Researcher: The target is a bacterial methyltransferase.

Target sequence: MTKAEIILWSKLKGKQLNGLKFRRQYGINNYVVDFYCPELRLAIEVDGDVHSYNSRINYDKQRQRDIEALGIKVLRYTNNDVIKNLEGVLNDIITTTSHSPPSQGGDKRKGK

Starting minibinder: MLEEEIARLKRKIVRIVRRYDPNAEVEFDTINGNLGVGVDPSDERIFEKDPRERLFAEIFPYAEIVKELLKRIRAQ

Backbone model:
């Protein structure tokens, strides 16, 4: 695991974030996402690789489209975001999780 | 029949995970007709680069078969 992934996991594990269970290295068909919350269908990616070529960029775009087509929301952060602004990353994740009603099984976002 | 084969493939995936971490828990989800696989390790070394890559490379063929079987169930 990268340093950034270790740092973020230290704050997600054990239901520390709003009582939500996150998993790491979660398999979704033929993809593995860095973190995943099944309750919210939310994937979190920490991208630290700046060595991507154009073919890698196209693969990453197709990968994200495939995951989102399954109804999974994807939040993406850089290693620098996590290392230098962890509280901002956690607040952004919390804001995303707070838009879903925790007592409802289905997410029906109407009128808001 | 198809549901029984999916259950057999899920048990195979669990067996693969437990070769790496005998006390790991495995959770499955169906995500819009695709298989989600979550591993709760008792030994975090399973997520080091080399064990993780081997584990998911072993799981992927079975997850792909499950995806195809789920597609067939939807077509019934």
């Amino acid at each position: 695991m990268t340093k950034a992934e270790i740092i973020l996991w230290s704050k997600l594990k054990g239901k520390q974030l709003n009582g939500l269970k996150f998993r790491r290295q979660y398999g979704i068909n033929n993809y593995v996402v860095d973190f995943y919350c099944p309750e919210l269908r939310l994937a979190i990616e920490v991208d630290g690789d700046v060595h991507s070529y154009n073919s890698r960029i196209n693969y990453d775009k197709q990968r994200q489209r495939d995951i989102e087509a399954l109804g999974i929301k994807v939040l993406r952060y850089t290693n620098n975001d996590v290392i230098k602004n962890l509280e901002g990353v956690l607040n952004d994740i919390i804001t995303t999780t707070s838009h879903s009603p925790p007592s409802q099984g289905g997410d029906k976002r109407k009128g808001k | 029949m198809l549901e029984e084969e999916i259950a057999r493939l899920k048990r195979k995936i669990v067996r693969i995970v437990r070769r790496y971490d005998p006390n790991a828990e495995v959770e499955f989800d169906t995500i819009n007709g695709n298989l989600g696989v979550g591993v709760d390790p008792s030994d975090e070394r399973i997520f080091e680069k080399d064990p993780r890559e081997r584990l998911f490379a072993e799981i992927f063929p079975y997850a792909e078969i499950v995806k195809e079987l789920l597609k067939r169930i939807r077509a019934q």

Modeller: All structures and binding outcomes here are computed predictions, not measurements.

Researcher: The first binder mutant changes threonine 30 to glutamine, aspartate 40 to tryptophan and phenylalanine 56 to glycine. What happens?

Modeller: Thr30's backbone hydrogen-bonds to target Arg41, Asp40 has no steady partner, and Phe56 rests on target Val32. The mutant is a far poorer predicted binder, with no reliable placement. Glycine may weaken the second helix and its packing, but no edit is isolated.

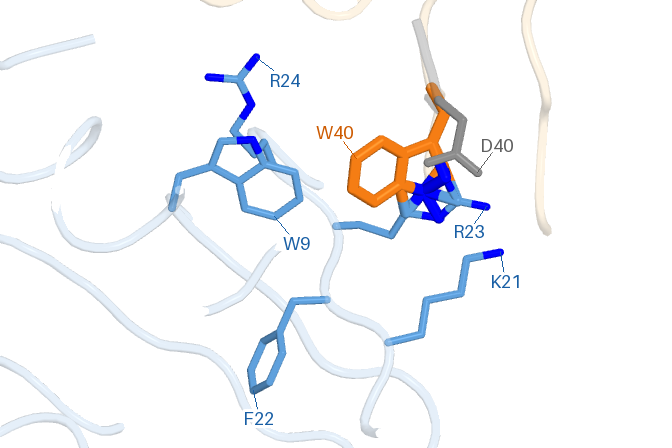
Aspartate 40 to tryptophan near target Trp9, Arg23 and Arg24, with the old side chain gray, the new orange and the target's residues blue. In every panel, a dashed line is a polar contact in that particular model; the text follows the consensus of the predictions, so the two can differ.

Researcher: What about glutamate 27 to isoleucine with asparagine 34 to tyrosine?

Modeller: Glu27 forms salt bridges with target Lys21 and Arg23; Asn34 touches target Asn29 and Leu70. This gives a poorer predicted binder whose position is uncertain. Losing the charge pairing plausibly contributes.

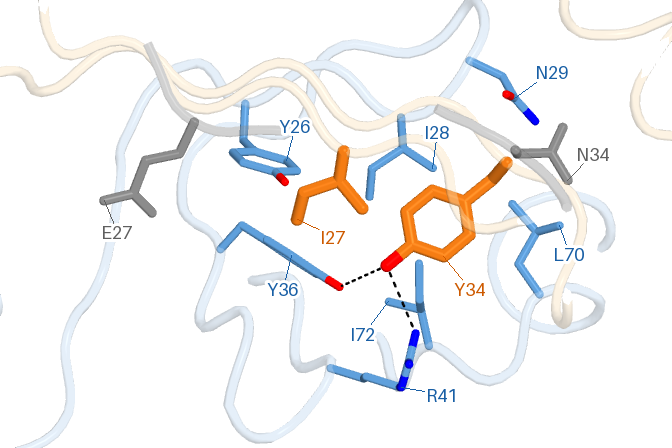
Asparagine 34 to tyrosine and glutamate 27 to isoleucine, with target Tyr26, Asn29 and Leu70.

Researcher: And glycine 38 to valine with phenylalanine 47 to tryptophan?

Modeller: Gly38, in the second strand, grazes target Tyr26, while loop residue Phe47 lies against target Arg24 and Gln25. The pair makes a poorer predicted binder, without a dependable pose. Branched valine may crowd the strand interface.

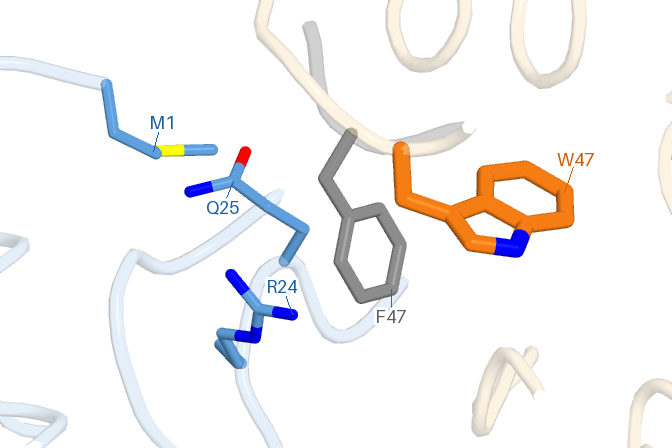
Phenylalanine 47 to tryptophan, overlaid on the earlier pose beside target Met1, Arg24 and Gln25.

Researcher: How do arginine 45 to glutamate, phenylalanine 47 to glutamate and phenylalanine 56 to histidine fare?

Modeller: Arg45 has no steady contact; Phe47 meets target Arg24 and Gln25, and Phe56 target Val32. A poorer predicted binder results, its docking unresolved. Making both phenylalanine positions polar may cost packing.

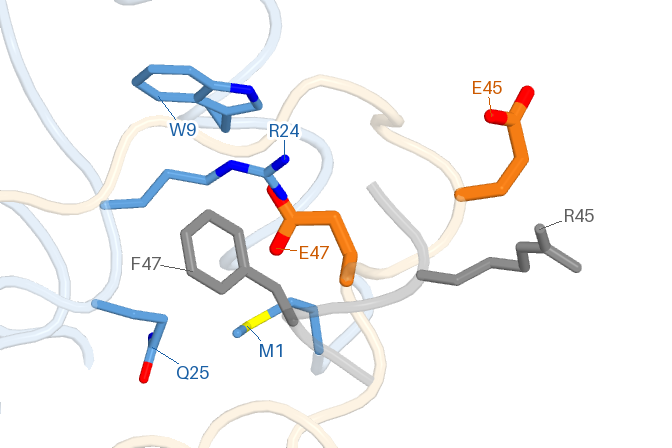
Phenylalanine 47 and arginine 45 to glutamate, overlaid on the earlier pose near target Met1, Trp9 and Arg24.

Researcher: What of asparagine 32 to phenylalanine with asparagine 34 to lysine?

Modeller: Both asparagines touch target Leu70, and Asn34 also reaches target Asn29. The mutant is a much poorer predicted binder and cannot be placed reliably. Perhaps the turn between the binder's strands accommodates these larger residues badly.

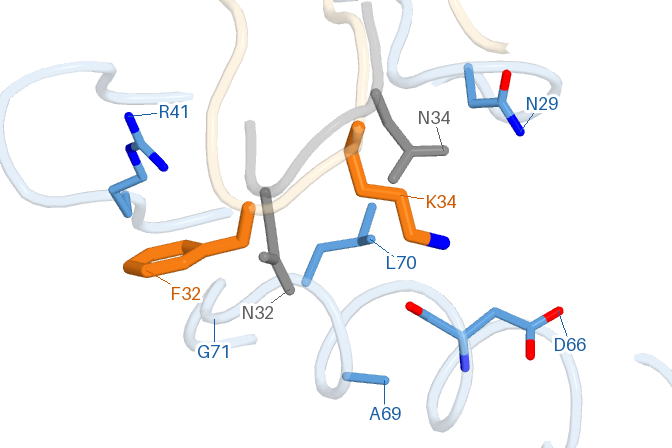
Asparagine 32 to phenylalanine and asparagine 34 to lysine, overlaid on the earlier pose near target Asn29 and Leu70.

Researcher: And glutamate 27 to aspartate with lysine 67 to histidine?

Modeller: Glu27 pairs with target Lys21 and Arg23; Lys67 brushes target Asn29. It is about as good a predicted binder, so the starting design remains the running best. Asp27 keeps only the Arg23 bridge, while His67 packs against target Asn29 and binder Phe60 gains target Val32. Added packing may offset the shorter acid's lost reach.

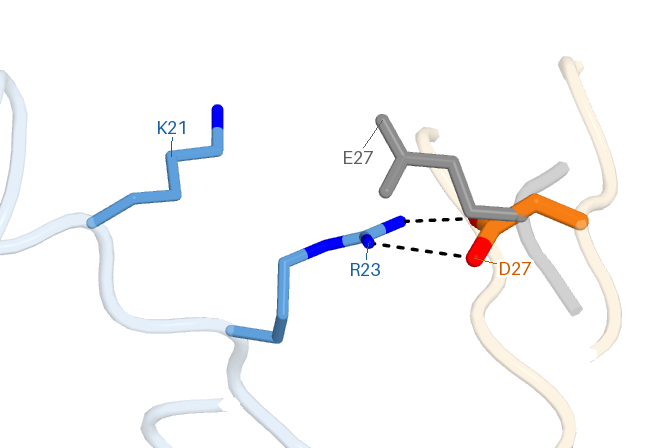
Glutamate 27 to aspartate beside target Lys21 and Arg23.

Researcher: What follows from valine 37 to proline and phenylalanine 60 to tyrosine?

Modeller: Val37 hydrogen-bonds backbone to backbone with target Gly27, and Phe60 contacts target Asn30. This is a far poorer predicted binder, with no trustworthy pose. Proline lacks an amide hydrogen and probably disrupts strand pairing, though tyrosine may contribute.

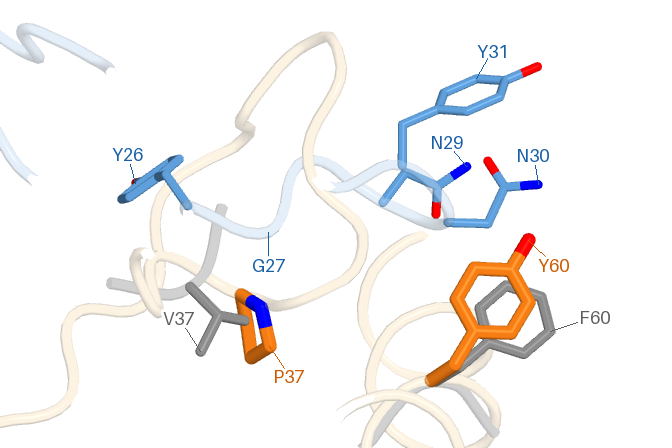
Valine 37 to proline and phenylalanine 60 to tyrosine, overlaid on the earlier pose near target Gly27 and Asn30.

Researcher: How about asparagine 32 to glutamine with phenylalanine 47 to methionine?

Modeller: Asn32 sits against target Leu70, and Phe47 against target Arg24 and Gln25. The edits yield a poorer predicted binder. Its placement is uncertain, so contacts cannot explain why.

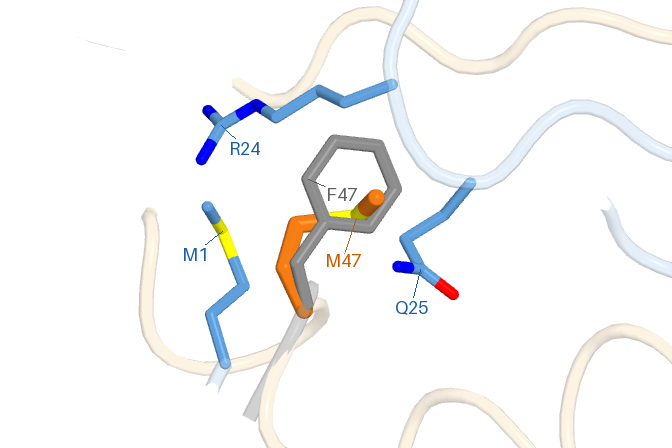
Phenylalanine 47 to methionine near target Met1, Arg24 and Gln25.

Researcher: And glycine 38 to alanine with leucine 69 to isoleucine?

Modeller: Gly38 skims target Tyr26; Leu69 has no steady contact. This mutant is a better predicted binder and becomes the running best. Ala38 packs against target Arg23, while Ile69 stays unengaged. Binder Asp29 gains packing and a hydrogen bond with target Tyr26, and binder Asn32 bonds to target Leu70's backbone. Binder Ile31 and Asn34 lose packing with target Tyr36 and Asn29, respectively. A methyl group may fit where valine is too bulky, though neither edit appears alone.

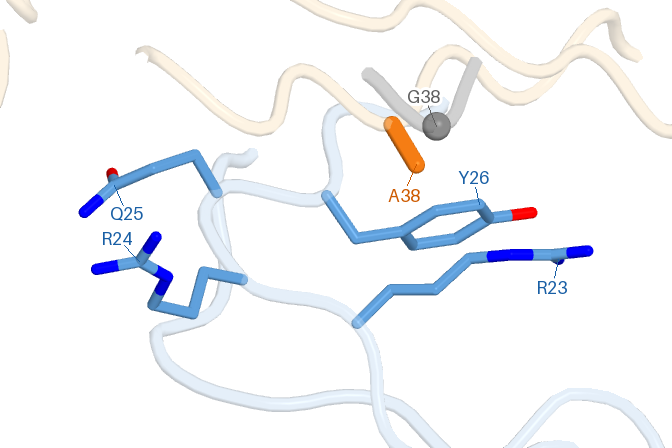
Glycine 38 to alanine beside target Arg23 through Tyr26.

Researcher: On that design, what do asparagine 32 to glycine and phenylalanine 56 to alanine do?

Modeller: Asn32 bonds to target Leu70's backbone, and Phe56 now covers target Gln25, Gly27 and Val32. The result is a far poorer predicted binder with no settled pose. Both edits strip away contacting side chains, so either could be responsible.

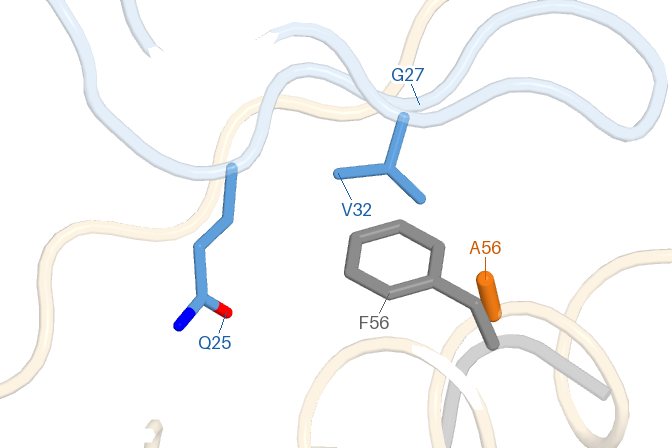
Phenylalanine 56 to alanine near target Gln25, Gly27 and Val32.

Researcher: What about methionine 1 to serine with proline 51 to valine?

Modeller: Neither binder residue steadily touches the target. The mutant is a better predicted binder, and both edits carry forward. The replacements make no steady contacts either, leaving the gain unexplained by the interface.

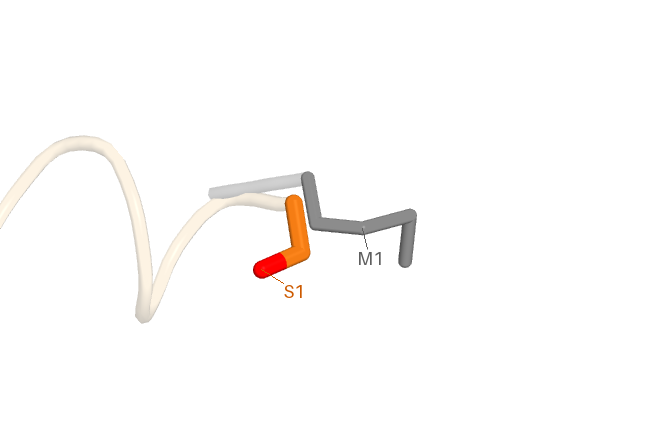
Methionine 1 to serine in the binder, with no target residue close enough to draw.

Researcher: And phenylalanine 47 to tryptophan with phenylalanine 60 to alanine?

Modeller: Phe47 now only brushes target Met1 and Gln25, whereas Phe60 spans target Gly27, Asn30, Tyr31 and Val32. Together they give a poorer predicted binder. Trp47 packs against target Met1 and Gln25, but Ala60 scarcely reaches target Asn30, and binder Arg52 loses its bond to target Val32's backbone. The missing ring at 60 likely outweighs any gain.

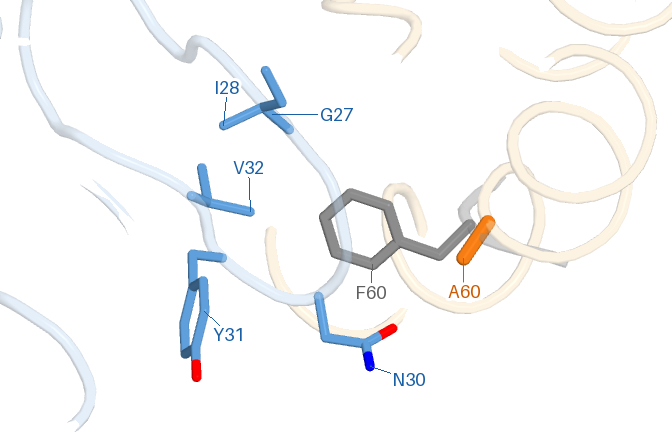
Phenylalanine 60 to alanine near target Gly27, Asn30, Tyr31 and Val32.

Researcher: What if phenylalanine 60 to alanine comes with serine 42 to alanine?

Modeller: Phe60 covers that same patch; Ser42 has no steady partner. Again it is a poorer predicted binder. Ala42 stays unengaged and Ala60 only grazes target Asn29 and Asn30. Binder Asn34 and Phe47 gain contacts with target Asn29 and Gln25, respectively, but binder Pro41 loses its backbone bond to target Arg24. The shared edit suggests that the ring matters.

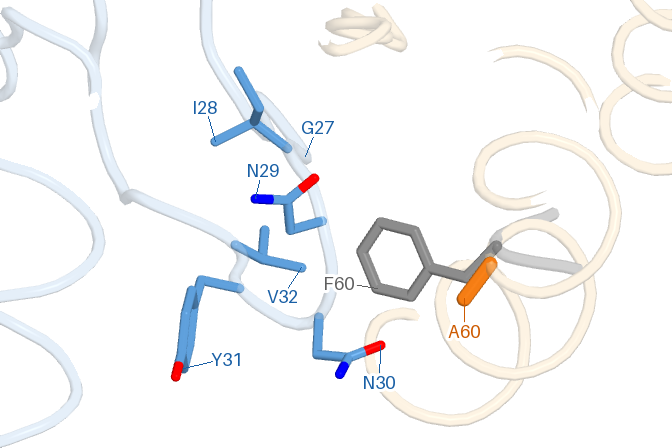
Phenylalanine 60 to alanine beside target Gly27 through Val32.

Researcher: How do arginine 19 to glutamine, phenylalanine 47 to glutamate and phenylalanine 60 to arginine fare?

Modeller: Arg19 has no steady contact, Phe47 skims target Met1 and Gln25, and Phe60 covers target Gly27 and Asn30 through Val32. They make a poorer predicted binder. Gln19 remains unengaged. Glu47 touches target Met1 and pairs with target Arg24; Arg60 bonds to target Asn29's backbone and touches Asn30. Binder Asn34 also bonds to target Asn29, but binder Glu27 loses target Lys21, and binder Arg52 its bond to target Val32. New polar contacts apparently cannot replace broad ring packing.

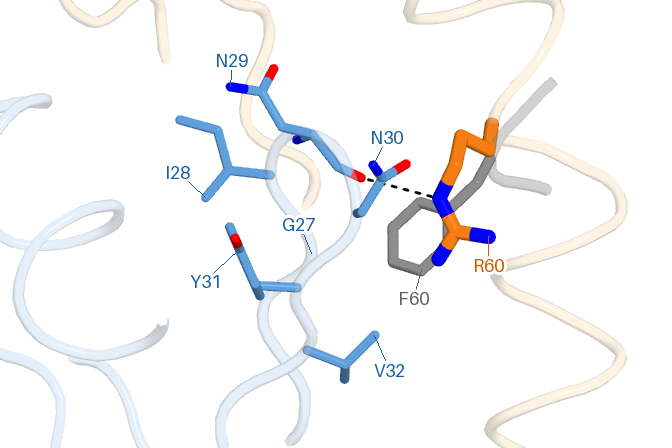
Phenylalanine 60 to arginine near target Asn29, Asn30 and Val32.

Researcher: And phenylalanine 56 to methionine with phenylalanine 60 to leucine?

Modeller: These rings, a helical turn apart, share target Gly27 and Val32. The mutant is a far poorer predicted binder. Met56 retains only target Val32, and Leu60 meets only target Asn29. Binder Ala38 and Phe47 gain packing, but binder Asp29 loses target Tyr26, and binder Ile31 loses target Ile28. Hydrophobicity alone seems insufficient; flat rings may fit best over the target's glycine.

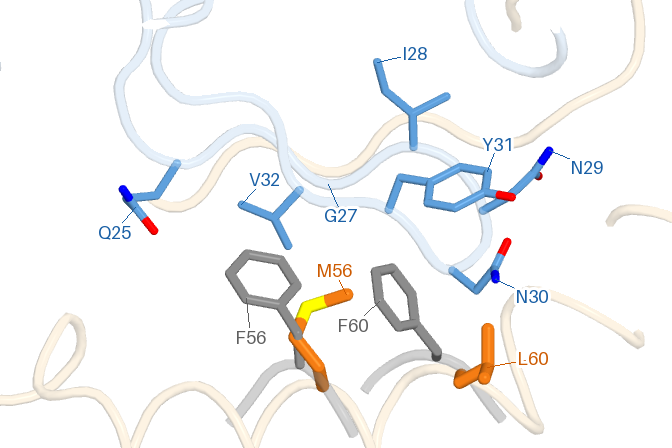
Phenylalanine 56 to methionine and phenylalanine 60 to leucine, with target Gly27, Asn29 and Val32.

Researcher: What of phenylalanine 47 to tryptophan, glutamate 48 to serine and isoleucine 65 to glutamine?

Modeller: Phe47 lightly touches target Met1 and Gln25, Glu48 grazes that methionine, and Ile65 has no steady partner. A better predicted binder emerges and becomes the running best. Trp47 bonds backbone to backbone with target Met1 and lies against target Gln25, which gains packing from binder Pro41 and loses it from binder Arg52. Ser48 and Gln65 make no steady contacts. Tryptophan may seat the loop better, but it also appears in poorer mutants and cannot take sole credit.

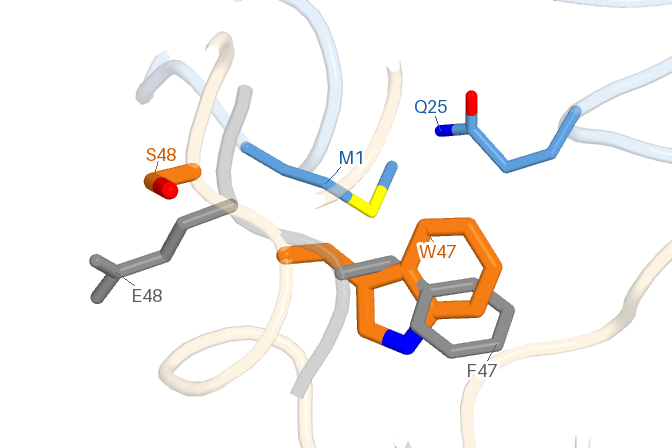
Phenylalanine 47 to tryptophan and glutamate 48 to serine, beside target Met1 and Gln25.

Researcher: From there, how about aspartate 29 to serine with phenylalanine 60 to histidine?

Modeller: Asp29 packs and hydrogen-bonds with target Tyr26; Phe60 covers target Gly27 and Asn30 through Val32. This is a much poorer predicted binder. Ser29 keeps the bond without the packing, His60 touches and bonds to target Asn29 and Asn30, and binder Glu27 loses target Lys21. Hydrogen bonds seem not to compensate for reduced coverage.

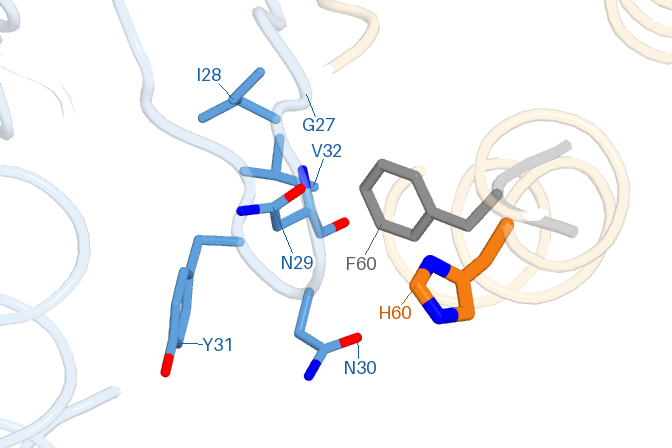
Phenylalanine 60 to histidine near target Gly27, Asn29, Asn30 and Val32.

Researcher: And aspartate 29 to asparagine, aspartate 40 to asparagine and glutamate 44 to serine?

Modeller: Asp29 engages target Tyr26, while Asp40 and Glu44 form salt bridges with target Arg24. Glu44 also touches target Met1 and Ile6, bonding to the methionine's backbone. The edits leave a far poorer predicted binder with no reliable placement. Removing acids from this positively charged interface region is the likely cause.

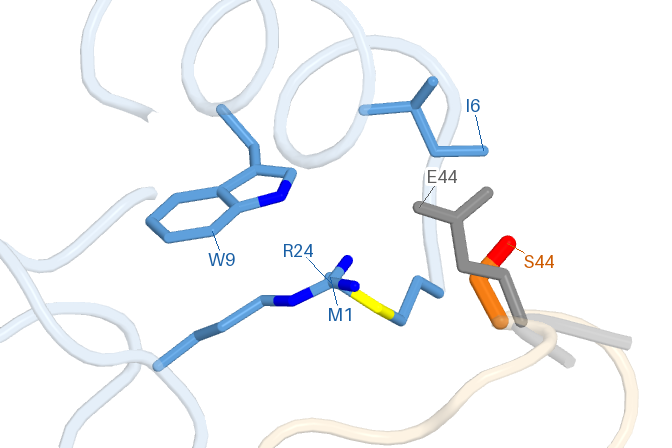
Glutamate 44 to serine, overlaid on the earlier pose near target Met1, Ile6 and Arg24.

Researcher: Which design is best overall?

Modeller: It combines methionine 1 to serine, glycine 38 to alanine, phenylalanine 47 to tryptophan, glutamate 48 to serine, proline 51 to valine, isoleucine 65 to glutamine and leucine 69 to isoleucine. It is a far better predicted binder than the start, with a confidently modelled interface.

Its sequence: SLEEEIARLKRKIVRIVRRYDPNAEVEFDTINGNLGVAVDPSDERIWSKDVRERLFAEIFPYAEQVKEILKRIRAQ

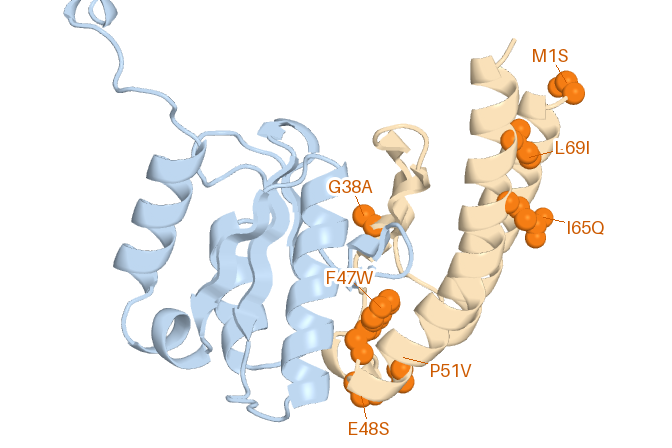
The whole final complex, with the target pale blue, the binder pale orange and side chains that differ from the start as orange spheres.

Researcher: So what does this target want from a binder?

Modeller: The predictions favor a strand whose Val37 and Val39 backbones pair with target Gly27, Gln25 and Arg24, with a small alanine between them. They favor phenylalanines at binder positions 56 and 60 over target Gly27 and Val32, and acids at binder positions 27, 40 and 44 facing target Lys21, Arg23 and Arg24.

Around that core, binder Asp29 engages target Tyr26, and hydrophobic Ile31 nestles among target Tyr26, Ile28, Tyr36, Leu70 and Ile72. Binder Asn32 bonds to target Leu70's backbone, Trp47 meets target Met1 and Gln25, and Arg52 pairs with target Asp34.

Because the edits come in groups, these preferences are inferences. The predictions argue against proline in the pairing strand, neutralizing the acids, replacing Asn32, or trading either interface phenylalanine for a small, aliphatic or polar side chain.